User: Which surface of the target does this binder cover? The target is a glutamate-ammonia-ligase adenylyltransferase from Pseudomonadota, possibly a single domain.

Target: MPMPMPKLPKLAYWQWIVLVVILSLAADWILNRPDPRAREINAAIQAKASDRLNNYPYRFRAVRVNGDTAVLTTPRNVQVPAFRFIGVIHPEINVKNPNDPAFIAAETELGLVQSEVAAIAAAQPGIKLIQWELDKSWLASHGIEVQ

Starting 75-residue minibinder: EPYLFYLTESQREFVRAVRGDPEARERFRRRFLRVAPRLSPSQRELFAKVLRGEADEAEIPRAMLRYEELPPELQ

A model of the two together, with the target as the first chain:
Amino acid sequence: MPMPMPKLPKLAYWQWIVLVVILSLAADWILNRPDPRAREINAAIQAKASDRLNNYPYRFRAVRVNGDTAVLTTPRNVQVPAFRFIGVIHPEINVKNPNDPAFIAAETELGLVQSEVAAIAAAQPGIKLIQWELDKSWLASHGIEVQ
Amino acid sequence: EPYLFYLTESQREFVRAVRGDPEARERFRRRFLRVAPRLSPSQRELFAKVLRGEADEAEIPRAMLRYEELPPELQ
Repeated sequence: MPMPMPKLPKLAYWQWIVLVVILSLAADWILNRPDPRAREINAAIQAKASDRLNNYPYRFRAVRVNGDTAVLTTPRNVQVPAFRFIGVIHPEINVKNPNDPAFIAAETELGLVQSEVAAIAAAQPGIKLIQWELDKSWLASHGIEVQ
Repeated sequence: EPYLFYLTESQREFVRAVRGDPEARERFRRRFLRVAPRLSPSQRELFAKVLRGEADEAEIPRAMLRYEELPPELQ
């Protein structure tokens, strides 16, 4: 006696469109939901930041944790060197002269705050490495388009 | 030195060169000579300072910014 095969439910054409839309929205939500471990790192940054970091005109933050690696935002990378960012936050500085004392001081401060944020994040449980992700939205809002 | 625990091996090698490790400096010198035409003037000056042994520990945060701005294939 053969076992009856279950039939797949038939869906109207518009029901298939709705299903695809729902699945696409669910996939987008899953891929973009906030990482709770990143929230813990950001709470630690807020709790432990020095006055230098707290007063710095760019807010470094964790966006996700991949295994043992915390991903933090940064306003600079290989495509957007630090002098472009420094030129935005300190338009009075001659960023074209790498020996200008004001530029050296600004670059040093950027290095110190970025190192401090990384040290706070790396001290969190389960974190062994820091990766930097370019903050494209901050740059775009300040007139720097990045591909 | 808490900022060193999270660094990549390439970044740790750079810090060793800043600190005077002679083998790290020699490997860094060979790489610097190969890539120097692609470096900015400020990157060349900083890296040359490292090779001359004139960079100090206080400059590591600033120097790391310049190192991190290199294309990944040069790190």

Expert: It covers the target's helix around Ile104 to Ala122, the strand at Ile130, and loops bearing Arg76, Pro81 and Pro98. Structures and binding changes here are a model's predictions, not observations. Each step edits the incumbent, the best design so far. Residues numbered above 75 always belong to the target.

User: The first step makes P2L, F5Y, P41R and P61A. Pro2 and Pro41 lack steady contacts, loop residue Phe5 grazes Lys128, and Pro61 in helix 4 meets Gly111 and Leu112. Would binding suffer?

Expert: No, predicted binding improves, making this the incumbent. The pose shifts: Tyr5 lies against Ala118, Ala122 and Ile130, hydrogen-bonding backbone to backbone with Ile130, and binder Leu7 reaches that strand. Ala61 keeps proline's contacts and may suit a helix better, but no edit can be credited alone.

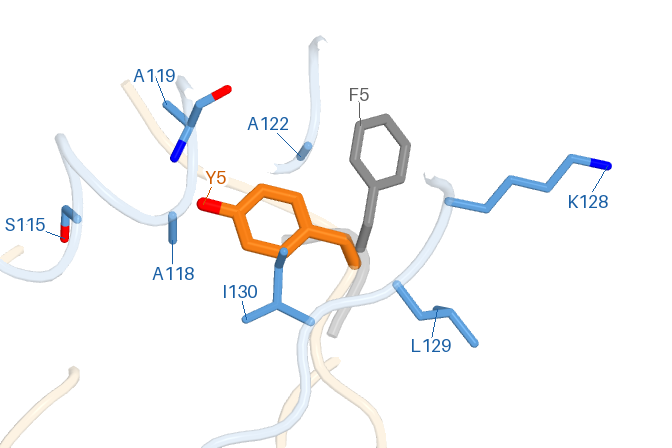
F5Y near target Ala118, Ala122 and Ile130, with the old side chain gray, the new orange and the target blue. These views use one predicted model apiece and draw its polar contacts as dashes; the text follows the consensus of the predictions, so the two can differ.

User: Next come L7S and Q43D. Loop residue Leu7 touches target Thr69, Leu129, Ile130 and Gln131; Gln43 in helix 3 has no steady partner. Worth synthesizing for tighter binding?

Expert: Likely yes: the predicted gain is large, and both edits stay. Ser7 only skims Ile130 and Asp43 makes no contact, but binder Tyr3 gains Ala118 and Ala122, and Tyr5 gains Trp132. Perhaps the smaller serine lets the loop settle.

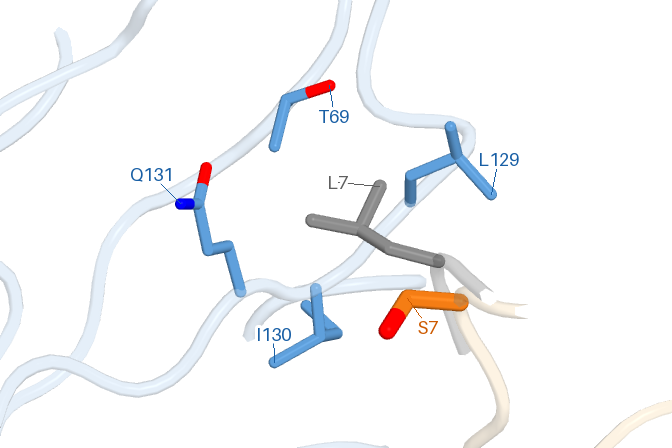
L7S beside target Thr69, Leu129, Ile130 and Gln131.

User: Consider L2Q, Y3F, L65K and E68D. Leu2 touches Ser115; Tyr3's backbone hydrogen-bonds to it while Tyr3 covers Ala118, Ala119 and Ala122. In helix 4, Leu65 contacts Arg76, Ala82 and Leu110, and Glu68 salt-bridges Arg76. More or less stable?

Expert: Much less stable, by prediction, with no reliable pose. Lysine beside Arg76 could be repelled, and aspartate may be too short, but the causes are inseparable.

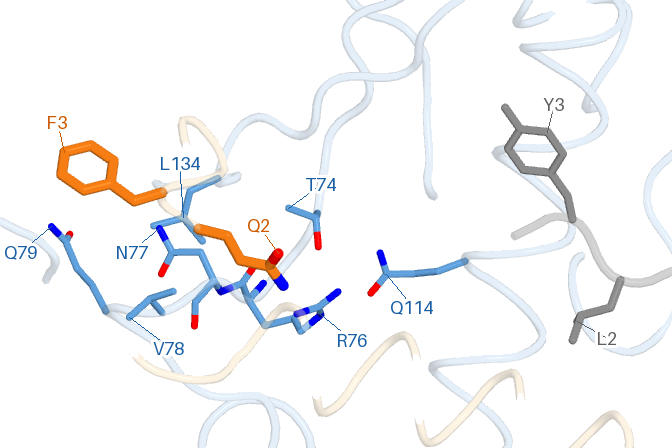
Y3F and L2Q overlaid on the earlier pose, with target Arg76, Val78 and Gln114.

User: Tyr5 now contacts Gln114, Ser115, Ala118 and Trp132. True or false: Y5F strengthens binding.

Expert: False; predicted binding is essentially unchanged, and the incumbent stands. Phe5 just brushes Ile130, and Tyr3 leaves the alanines. Those losses don't explain the tie, though the hydroxyl seems dispensable.

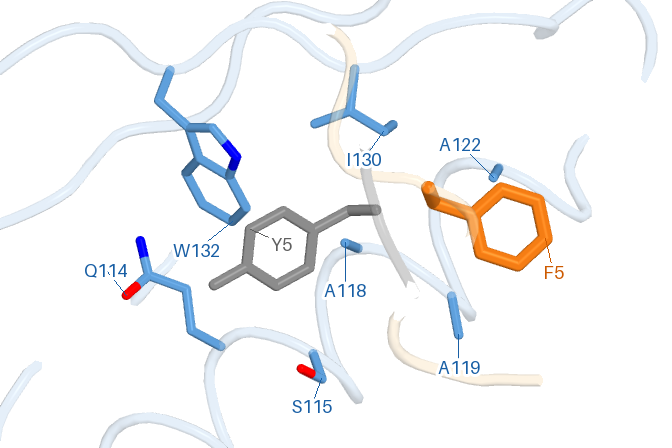
Y5F near target Gln114, Ser115, Ala118 and Trp132.

User: Take Y6V, S42Q, A58W and E68Y. Loop residue Tyr6 grazes Leu129, Ser42 in helix 3 hydrogen-bonds with Pro98 and Asn99, Ala58 in helix 4 skims Thr108 and Leu112, and Glu68 pairs with Arg76. An upgrade?

Expert: No, a large predicted downgrade, without a trustworthy pose. Added bulk or the removed charge could be responsible.

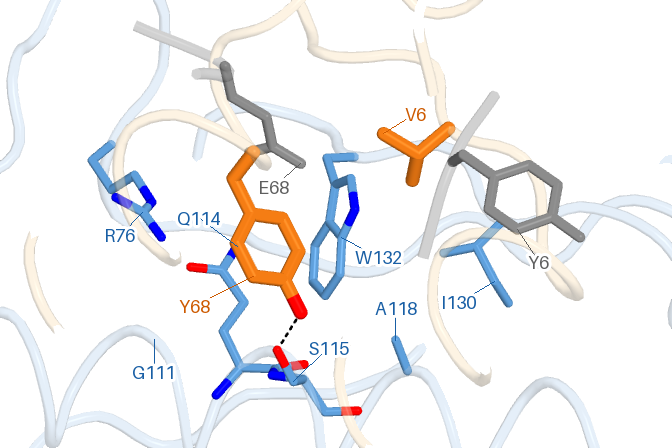
E68Y and Y6V with target Arg76, Ile130 and Trp132.

User: Would binding suffer with L2E and R19S? Leu2 rests on Ser115; Arg19 in helix 1 makes no contact.

Expert: Yes, severely, in the model. Neither new residue engages the target, Tyr3 loses Ala119 and Ala122, and Tyr5 loses Ala118. A charge at position 2 may unseat the loop, though R19S could contribute.

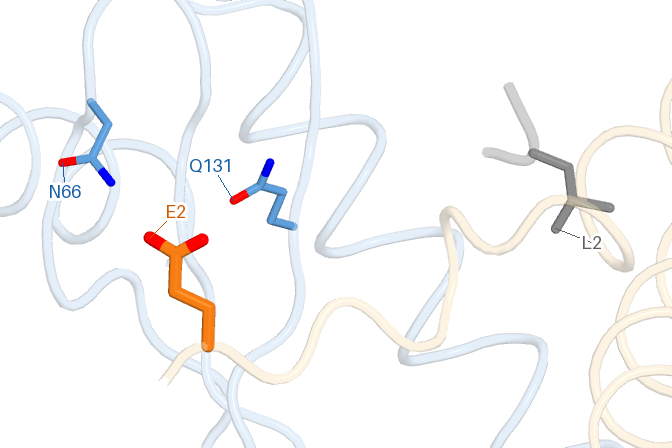
L2E with target Asn66 and Gln131, the old binder overlaid on the new pose.

User: Is E68Y alone, replacing Arg76's salt-bridge partner, worth synthesizing?

Expert: No, it probably binds far worse, and no dependable pose emerges. Tyrosine cannot supply the negative charge, and this edit could by itself account for the earlier setback that included it.

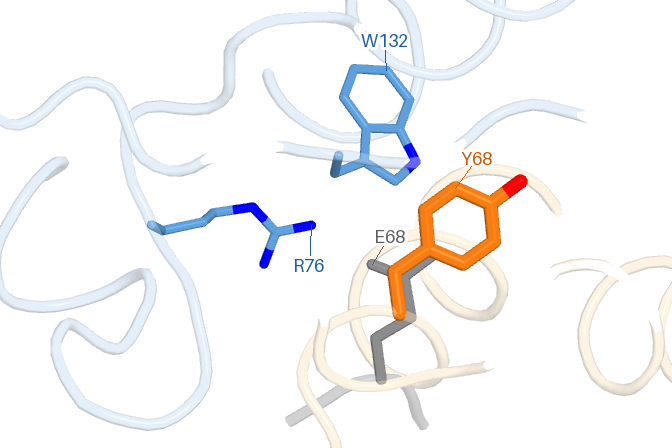
E68Y with target Arg76 and Trp132.

User: With S42Q and E68F, replacing the residues that hold the Pro98–Asn99 loop and Arg76, is the complex more or less stable?

Expert: Far less stable, the model predicts, and it cannot place the binder with confidence. Losing Glu68's charge may suffice, so glutamine's effect remains unknown.

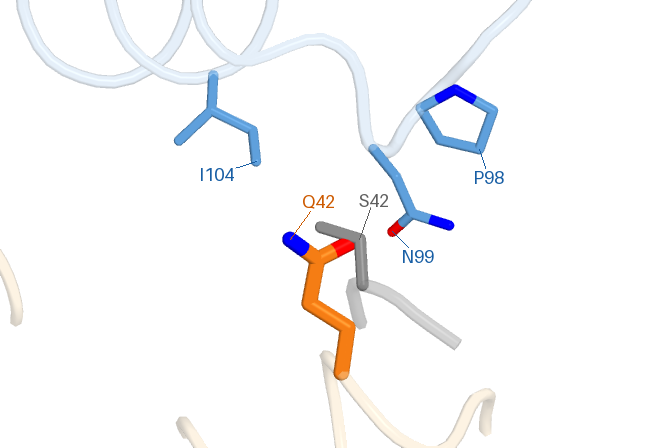
S42Q near target Pro98, Asn99 and Ile104.

User: Arg41 in helix 3 lightly touches Asn99. True or false: R41K strengthens binding.

Expert: False; predicted binding weakens. Lys41 has no steady contact, and Tyr3 loses Ala118 and Ala119. Since the charge is preserved, arginine's reach or flat, hydrogen-bonding tip may matter.

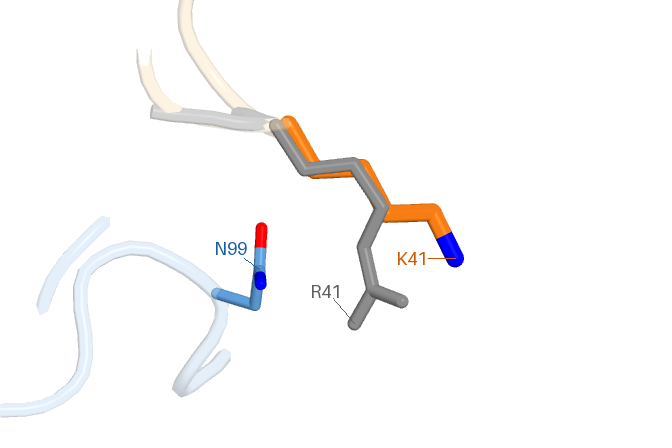
R41K beside target Asn99.

User: Glu69 in helix 4 salt-bridges Arg76, contacts Pro81 and Ala82, and hydrogen-bonds to Ala82's backbone. Is E69R an upgrade?

Expert: No, a predicted downgrade. Arg69 keeps only Pro81, and Tyr3 leaves the alanines, despite binder Glu57 gaining Leu112 and Leu65 gaining Glu107. Arginine's side chain cannot accept the backbone hydrogen bond, a likely cost.

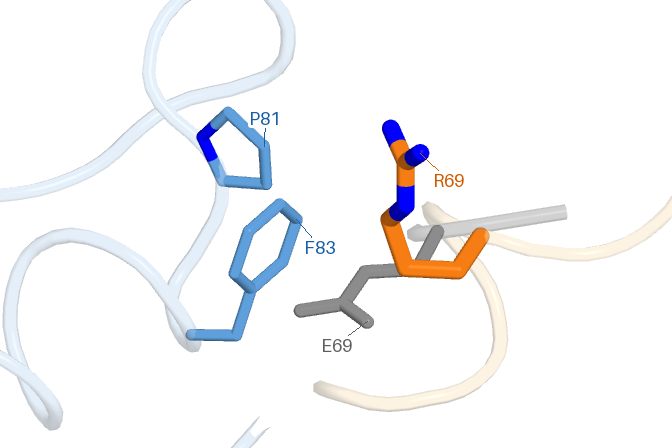
E69R near target Pro81 and Phe83, the old binder overlaid on the new pose.

User: Would binding suffer with L2E, S42N, A61V and E69R? The old residues meet Ser115, the Pro98–Asn99 loop, Gly111 and Leu112, and Arg76, Pro81 and Ala82, respectively.

Expert: Yes, heavily, by prediction, leaving no credible pose. E69R is unfavorable alone, and branched valine might crowd Gly111, but the blame cannot be divided.

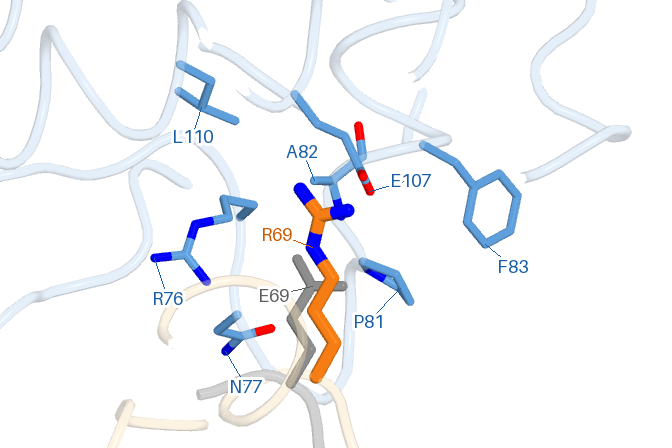
E69R overlaid on the earlier pose, near target Arg76, Pro81 and Ala82.

User: Are T8D and M64L together worth synthesizing? Neither loop residue Thr8 nor Met64 in helix 4 has steady target contacts.

Expert: Likely yes; predicted binding improves, giving a new incumbent. Neither replacement engages the target, so contacts don't explain it. They might steady the binder's fold.

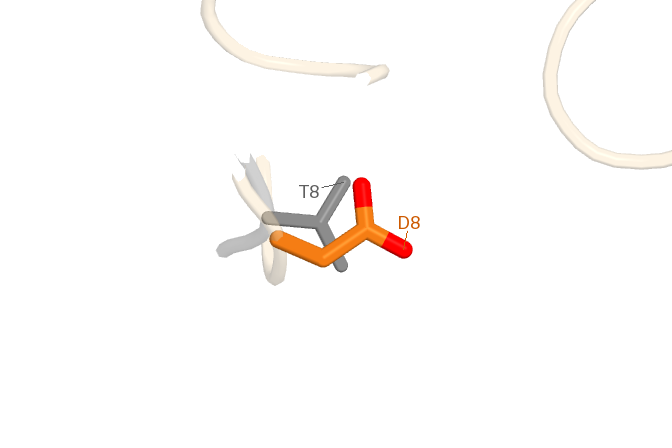
T8D, with no target residue close enough to draw.

User: Now R41H and E69L. Arg41 rests against Asn99; Glu69 holds Arg76, Pro81 and Ala82. More or less stable?

Expert: Much less stable, as modelled. His41 loses Asn99, and Leu69 retains only Pro81. Binder Tyr5 and Tyr6 gain strand contacts, but Tyr3 loses its hydrogen bond and some packing. The missing polar contacts plausibly outweigh the gains.

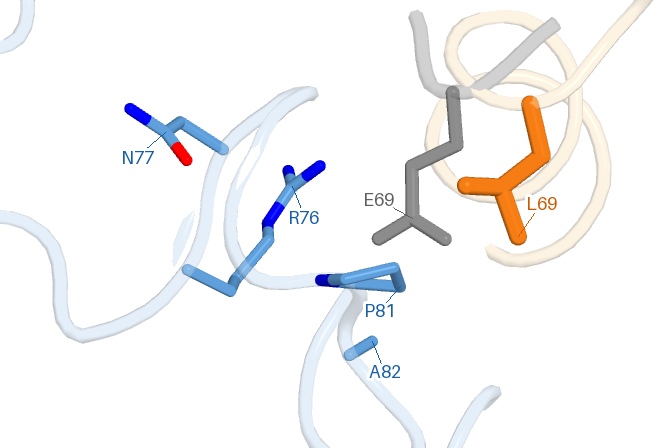
E69L near target Arg76, Pro81 and Ala82.

User: Tyr5 contacts Ser115, Ala118 and Trp132; Ser7 meets Gln131; Ala58 skims Thr108 and Leu112; and Arg62 in helix 4 lies along Ile104 and Thr108, salt-bridging Glu107. True or false: Y5F, S7Q, A58E and R62Y together strengthen binding.

Expert: False; predicted binding is far weaker, with no convincing pose. Removing Arg62's charge is a suspect, though it is not tested separately.

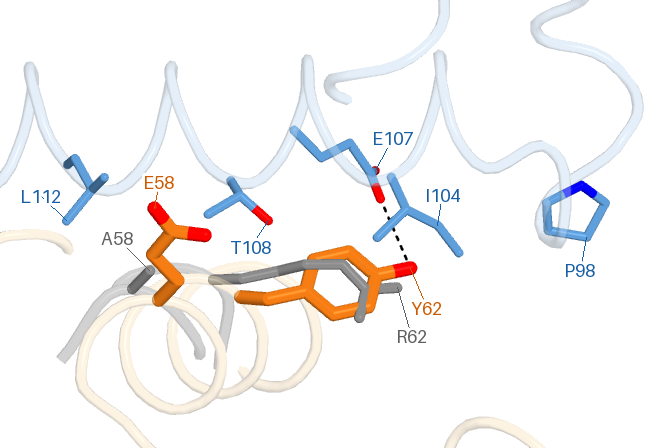
R62Y and A58E near target Ile104, Glu107, Thr108 and Leu112.

User: Ala17 in helix 1 makes no target contact. Is A17V an upgrade?

Expert: Yes, a predicted upgrade, and it becomes the incumbent. Val17 touches no target residue either, and Glu69's salt bridge to Arg76 disappears, so contacts offer no explanation. Valine may pack better within the binder.

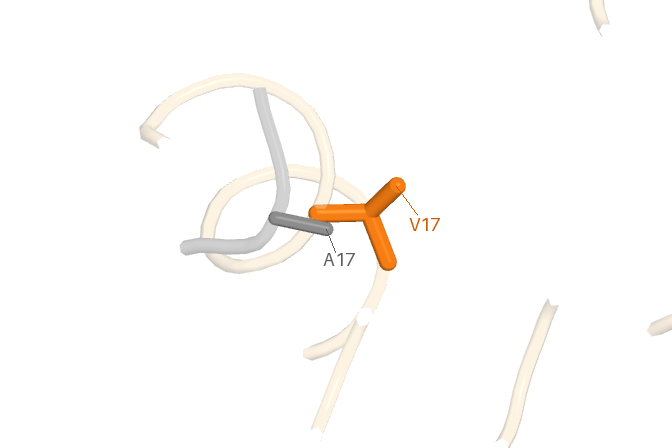
A17V, with no target residue close enough to draw.

User: Glu68 still pairs with Arg76. Would binding suffer with E68Y on this incumbent?

Expert: Yes, greatly, the model says. Tyr68 merely brushes Arg76 and Val78. Leu65 gains a backbone hydrogen bond to Arg76, but Tyr3 loosens. The ring apparently cannot replace the salt bridge.

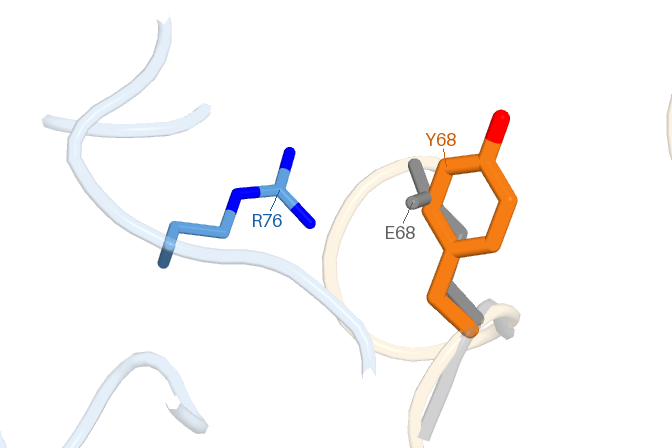
E68Y beside target Arg76.

User: Is E68A, trimming that same Arg76 partner, worth synthesizing?

Expert: No, it probably binds far worse. Ala68 only grazes Arg76 and Val78, and Tyr5 loses Ser115 and Ala118. With small and large replacements both unfavorable, lost charge is a likelier cause than crowding.

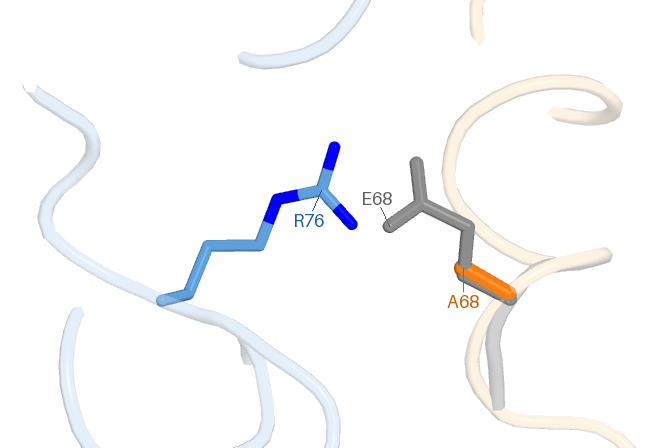
E68A beside target Arg76.

User: Consider Y3V, S40N, E57V and E68V. Tyr3 holds Ser115 and the alanines, loop residue Ser40 touches Pro98, Glu57 in helix 4 grazes Leu112, and Glu68 pairs with Arg76. More or less stable?

Expert: Far less stable, by prediction, with no reliable pose. Losing Glu68 could suffice, though valine would also cover less than Tyr3's ring.

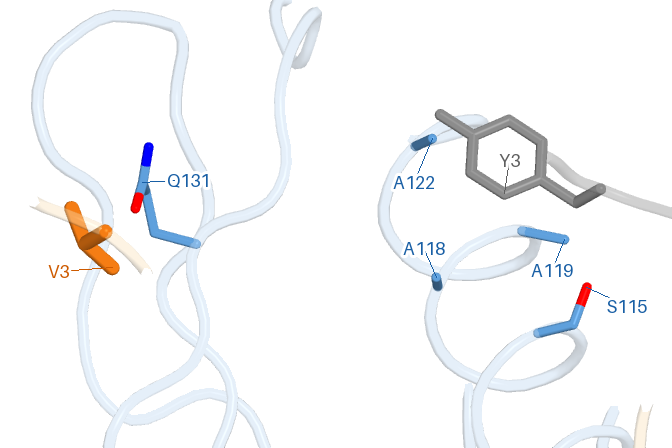
Y3V overlaid on the earlier pose, near target Ser115, Ala118, Ala119 and Ala122.

User: Which design is best overall?

Expert: The one carrying P2L, F5Y, L7S, T8D, A17V, P41R, Q43D, P61A and M64L. It is predicted to bind far better than the start, with a confidently modelled interface.

Its sequence: ELYLYYSDESQREFVRVVRGDPEARERFRRRFLRVAPRLSRSDRELFAKVLRGEADEAEIARALLRYEELPPELQ

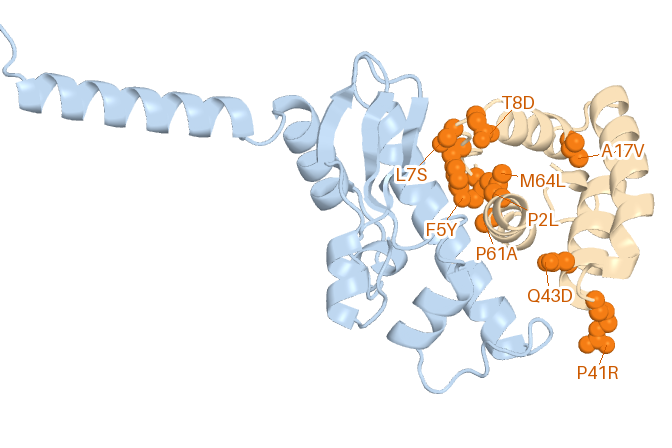
The final complex, target pale blue and binder pale orange, with changed side chains as orange spheres.

User: What does this target want from a binder?

Expert: Most clearly, the predictions favor glutamate at binder position 68, facing Arg76. They also favor Glu69, accepting a hydrogen bond from Ala82's backbone, and arginine over lysine at 41, beside Asn99.

Other preferences are less certain, lacking single-edit tests. Arg62 and Arg66 pair with Glu107, Leu65 meets Arg76 and Leu110, and small Ala61 fits against Gly111 and Leu112. Serines at 40 and 42 sit against the Pro98–Asn99 loop. In the binder's opening loop, Leu2 meets Ser115, Tyr3 covers the target's alanine patch, and Ser7 hydrogen-bonds to the strand at Ile130 and Gln131. Position 5 tolerates tyrosine or phenylalanine.

The predictions argue against uncharged residues at 68, arginine at 69 and, more tentatively, glutamate at 2. They also reward some edits away from the interface, such as Val17.